User: A phenylalanine on a helix of the target, a DUF1871 domain-containing protein from Salinicoccus, is ringed by side chains from an 88-residue minibinder.

The target is: MNPEGNVELYRVIENWNPMKEDEDMDYDAEIYDIIAILYDHPSKEDAALGVQSIFEFAFSVRVPLKDIHPMVENAHHIIDIYKS

The starting binder is: MSEEERLFAEIRKILRKLSRPTRVLLIKAYAYGKEIDLGDLLEYVKVFASGDTEKTLEIIDYFEEIFEEYRSERGEEASEEAKEEFLQ

Backbone model:
Amino acid sequence: MNPEGNVELYRVIENWNPMKEDEDMDYDAEIYDIIAILYDHPSKEDAALGVQSIFEFAFSVRVPLKDIHPMVENAHHIIDIYKS
Amino acid sequence: MSEEERLFAEIRKILRKLSRPTRVLLIKAYAYGKEIDLGDLLEYVKVFASGDTEKTLEIIDYFEEIFEEYRSERGEEASEEAKEEFLQ
């Protein structure tokens, strides 16, 4: 795994995160869980389902898949760029 | 509060205590296969948290079958990391 890729991936997820407006919450654990899903699963549909489930279990919030898809597409591009 | 919400809350409490490889594995099994409902998942997370290595490995083997049907190779890698944790 490329360290620059991991930083960029973290930033994409953090900036996308619908919970970022709540500055009292620490999202690091969930962001790293999402990174693990993204690296481990090439399918965009399955990655989005995994992300949705992480948010449901972490925050009791069901984020619509349509809101997750653009982040997953972005993340997959980043992974493709930094993957040798 | 719906029964679904209660199950999510119970599972959440246990998942937060598990290692990241284990937590991600359980979430993937639920999210990908569509064959595991919340009641099943609660039972599985309780087994993982109990430290019952034999039952945990049986559940991981089942998840690997689900992953093989819908999966990249990395699903199997995550399962291997979870198994190593319980074999220690």

How do they meet?

Expert: That phenylalanine, the target's F57, touches binder helices 1, 2 and 3. Helix 2 also forms salt bridges with the target's D33 and D40. All structures and outcomes here are computed, so experiments might show something different. Each variant is compared with the template, the best binder so far.

User: What does Y30R+R74K do to the starting binder?

Expert: Predicted binding is reduced. Binder R30 still lies against target F57, but brings positive charge near target R62, which may repel it. In helix 4, K74 loses the arginine's contacts with target Y39 and D40. Either could outweigh the new hydrogen bonds elsewhere.

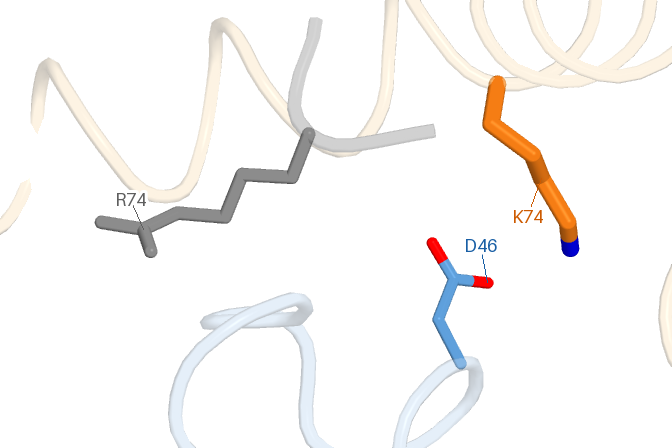
R74K near target D46, with the old binder overlaid on the new pose, the old side chain gray, the new orange and target residues blue. Here and below, any dashes link polar atoms that lie close in one sampled model; some don't hold up in repeat predictions, and the text doesn't count them.

User: And R20E+R74H?

Expert: The pair is predicted to be very harmful, leaving no reliable pose. In the template, binder R20 on helix 2 forms a salt bridge with target D33, so a glutamate could be repelled. R74 is replaced too, which leaves the cause uncertain.

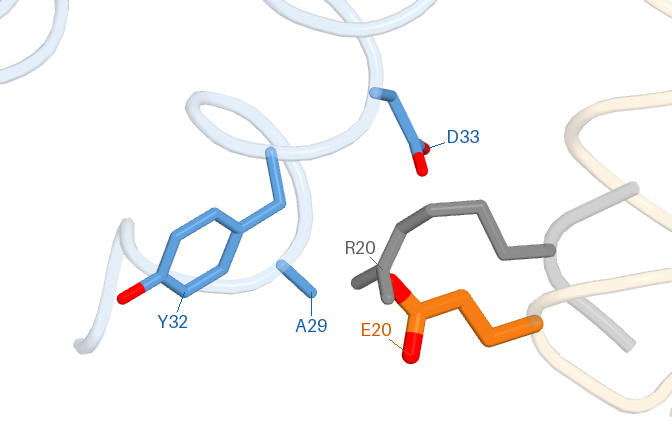
R20E with target A29, Y32 and D33.

User: What about K34Q+L38I?

Expert: Predicted binding is reduced. Binder loop residue 34 loses a faint contact with target L49, while I38 in helix 3 still touches target F57. The pose shifts and binder R12 loses its hydrogen bond to target S60. Isoleucine's different branching may alter the fit.

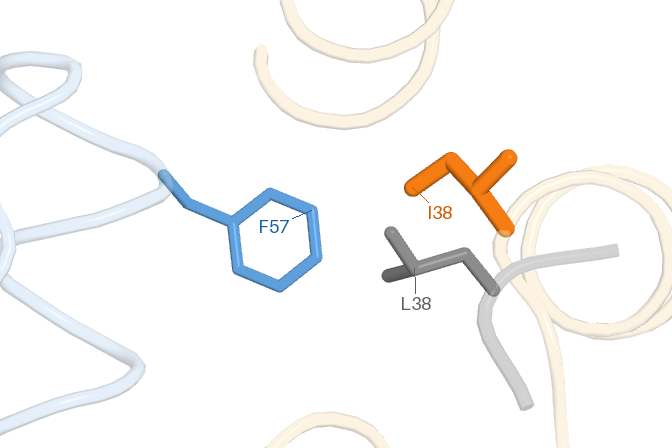
L38I beside target F57.

User: How does V24E+Y32F fare?

Expert: Predicted binding is sharply reduced, and the model finds no dependable pose. Binder V24 in helix 2 normally rests against target D33, A36 and I37, probably a poor place for an acid. Binder Y32, next to target H41 and D46, loses its hydroxyl as well, so neither substitution is isolated.

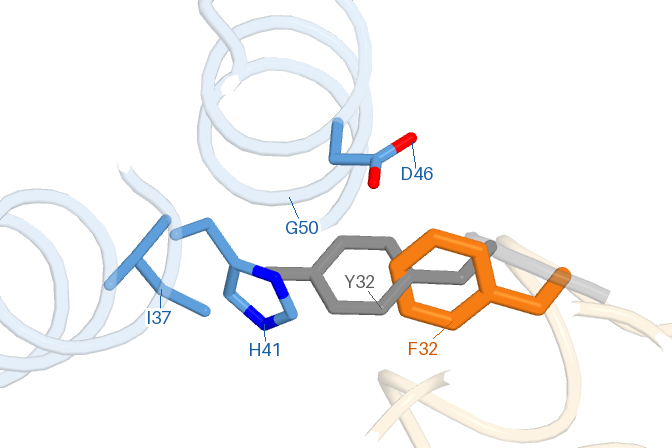
Y32F with target I37, H41, D46 and G50.

User: What happens with L41M+F67I?

Expert: Predicted binding is improved, and this becomes the template. M41 in binder helix 3 meets target F57 as leucine does, while position 67 in helix 4 has no lasting target contact before or after. The pose shifts, and binder R12 gains a hydrogen bond to the target's A58 backbone. Flexible methionine may fit better, or I67 may adjust the binder's own packing.

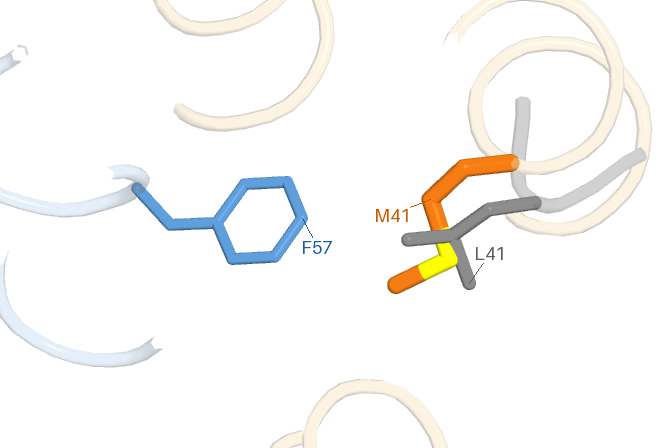
L41M beside target F57.

User: And F8M+A9L, in helix 1?

Expert: They are predicted to be harmful. Binder M8 keeps the contacts with target E56 and F57, and L9 only grazes target S60. Binder I27 loses touch with F57, suggesting a looser fit around the ring.

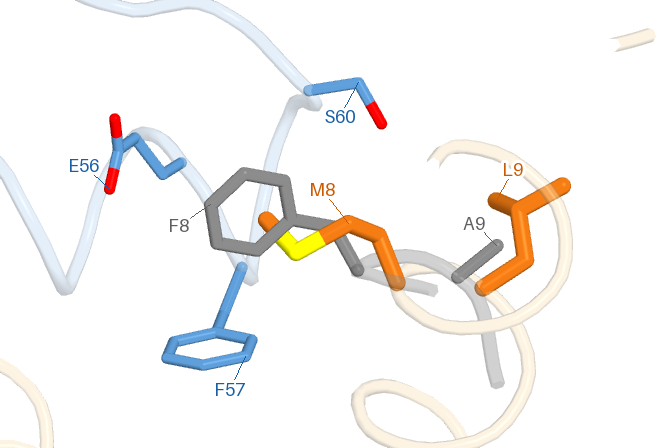
F8M+A9L with target E56, F57 and S60.

User: What does R20V+F86K do?

Expert: Predicted binding is reduced. Binder V20 still touches target Y32, but cannot form arginine's salt bridge with target D33. That loss is the likelier cause, since position 86 in helix 5 makes no steady target contact, though it could affect the fold.

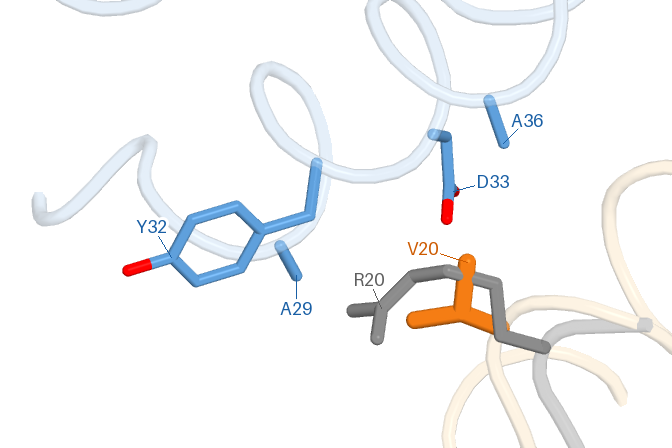
R20V with target A29, Y32, D33 and A36.

User: How about I27V+F86S?

Expert: This variant is predicted to be harmful. V27 in binder helix 2 touches the same target residues, S53, I54 and F57, but with one carbon fewer it may fill the space less well. S86 stays off the interface, and its share is unknown.

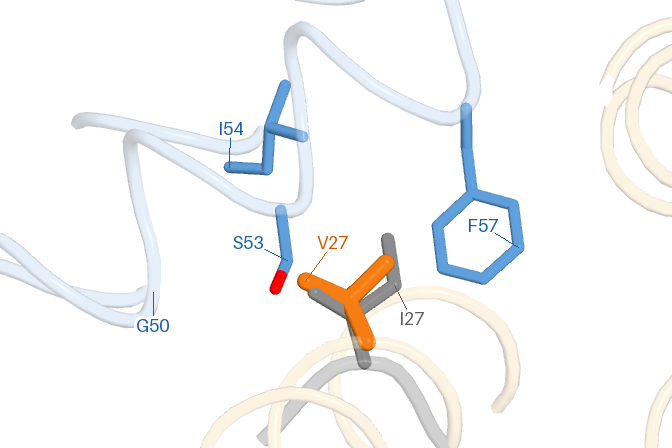
I27V with target G50, S53, I54 and F57.

User: What comes of I11L+R12K?

Expert: Predicted binding is greatly reduced. In binder helix 1, L11 retains the contact with target F57. Arginine at 12 hydrogen-bonds to target S60 and the backbones of F57 and A58, whereas lysine keeps only the A58 bond and leaves F57. Arginine's broad tip probably serves several partners better, though L11 may contribute.

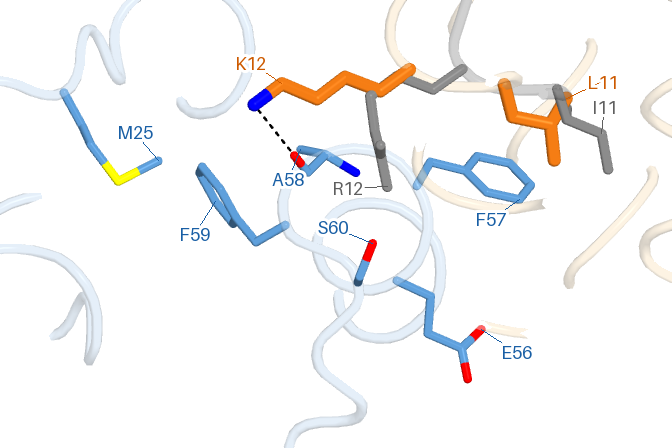
I11L+R12K with target M25, E56, F57, A58, F59 and S60.

User: And Y30F+L38A?

Expert: Together they are predicted to be very harmful. Binder F30 still sits against target F57, but A38 no longer reaches it. Shortening the leucine plausibly leaves a gap beside the ring.

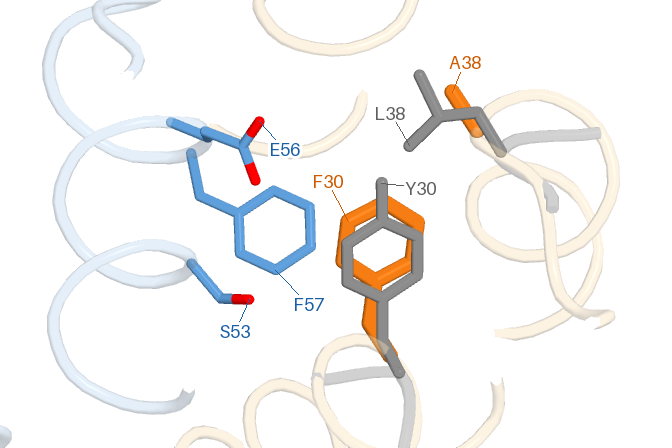
Y30F+L38A with target S53, E56 and F57.

User: What about K28S+Y32L, in helix 2?

Expert: Predicted binding is improved, making this the new template. Binder position 28 trades packing on target I37 and a salt bridge with D40 for a hydrogen bond to H41. Binder L32 keeps the contact with target D46 and adds L49, while binder V24 gains contact with target A36. Smaller side chains may seat the helix better, though neither is tested alone.

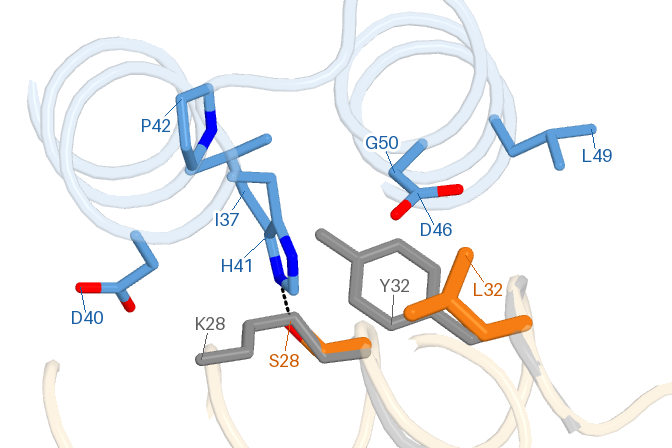
K28S+Y32L with target I37, D40, H41, P42, D46, L49 and G50.

User: How does Y62E+Y70H fare?

Expert: Predicted binding is reduced. Neither tyrosine in binder helix 4 steadily touches the target, and the variant adds hydrogen bonds from binder H70 to target D46 and binder R71 to target H41. These gains do not explain the decline.

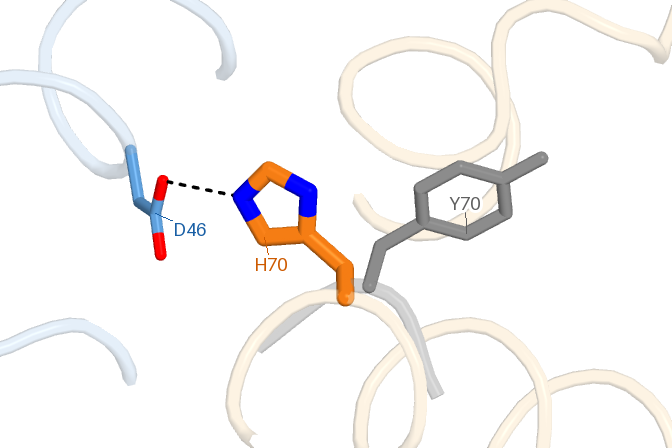
Y70H beside target D46.

User: And T22A+E68G?

Expert: The pair is predicted to be harmful. These positions, in binder helices 2 and 4, lack stable target contacts either way, and binder R71 again gains a bond to target H41. Glycine may weaken helix 4, but the contacts offer no explanation.

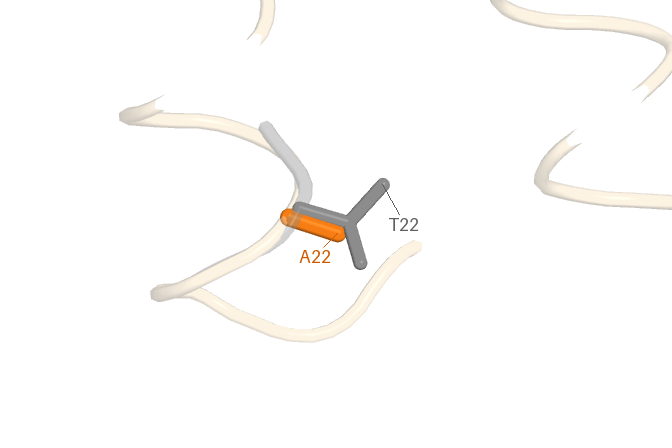
T22A, with no target residue close enough to draw.

User: What does Y70H+S79V do?

Expert: Predicted binding is reduced. Binder H70 hydrogen-bonds to and rests on target D46, loop residue V79 makes no steady contact, and binder V24 loses touch with target D33. Both Y70H variants decline, so tyrosine may support the binder's own structure.

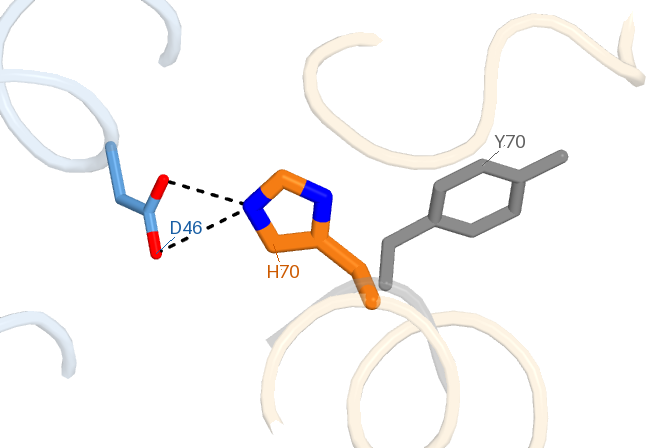
Y70H next to target D46.

User: What about Y30F+E85W?

Expert: It is predicted to be harmful. Binder F30 keeps its contact with target F57, and position 85 in helix 5 stays off the interface. Both Y30F variants decline, hinting that the hydroxyl matters, although the contacts do not show why.

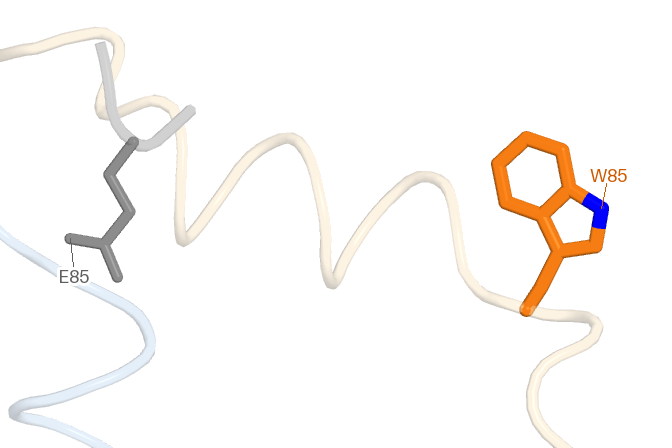
E85W with the old binder overlaid on the new pose and no target residue close enough to draw.

User: And R12K+F86V?

Expert: Predicted binding is reduced. Binder K12 touches target F57 and A58, but again loses the hydrogen bonds to S60 and the F57 backbone. Binder V24, I27 and R71 also lose contacts, while V86 stays off the interface. The repeated pattern points toward arginine at 12.

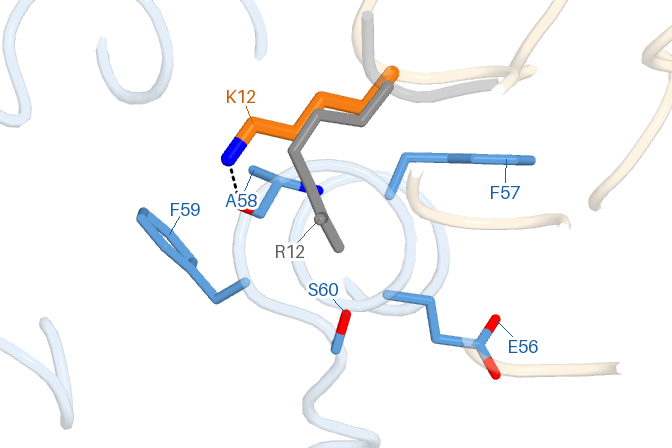
R12K with target E56, F57, A58, F59 and S60.

User: Which design is best overall?

Expert: The template carrying K28S+Y32L+L41M+F67I. Its predicted binding is greatly improved over the start, with a confidently modelled interface.

Its sequence is: MSEEERLFAEIRKILRKLSRPTRVLLISAYALGKEIDLGDMLEYVKVFASGDTEKTLEIIDYFEEIIEEYRSERGEEASEEAKEEFLQ

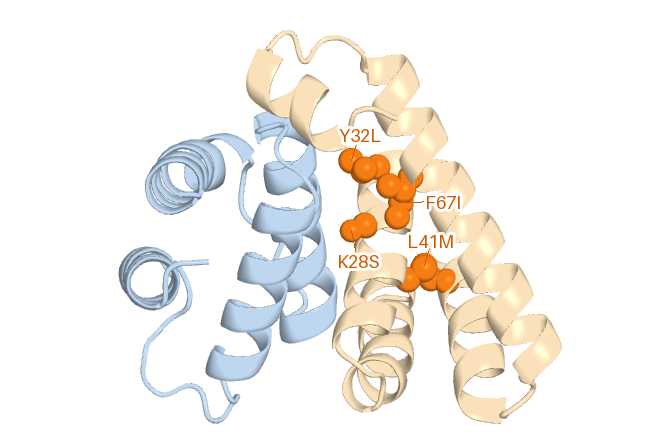
The final complex, with the target pale blue, the binder pale orange and side chains that differ from the start as orange spheres.

User: What does this target want from a binder?

Expert: The predictions favor enclosing target F57 with sizeable hydrophobic and aromatic side chains: binder F8, I11, L15, I27, Y30, L38 and M41. They favor arginine at 12 for hydrogen bonds around target F57, A58 and S60, and arginines at 20 and 23 facing target D33. Further along helix 2, they favor nonpolar V24 against target A36 and I37, a small polar S28 for target H41, and L32 against target L49.

They disfavor acids near target D33, positive charge near target R62, lysine at binder position 12 and smaller side chains around F57. Extra hydrogen bonds do not guarantee a gain, and positions off the interface may still matter. Since every variant pairs two substitutions, each single-position preference remains an inference.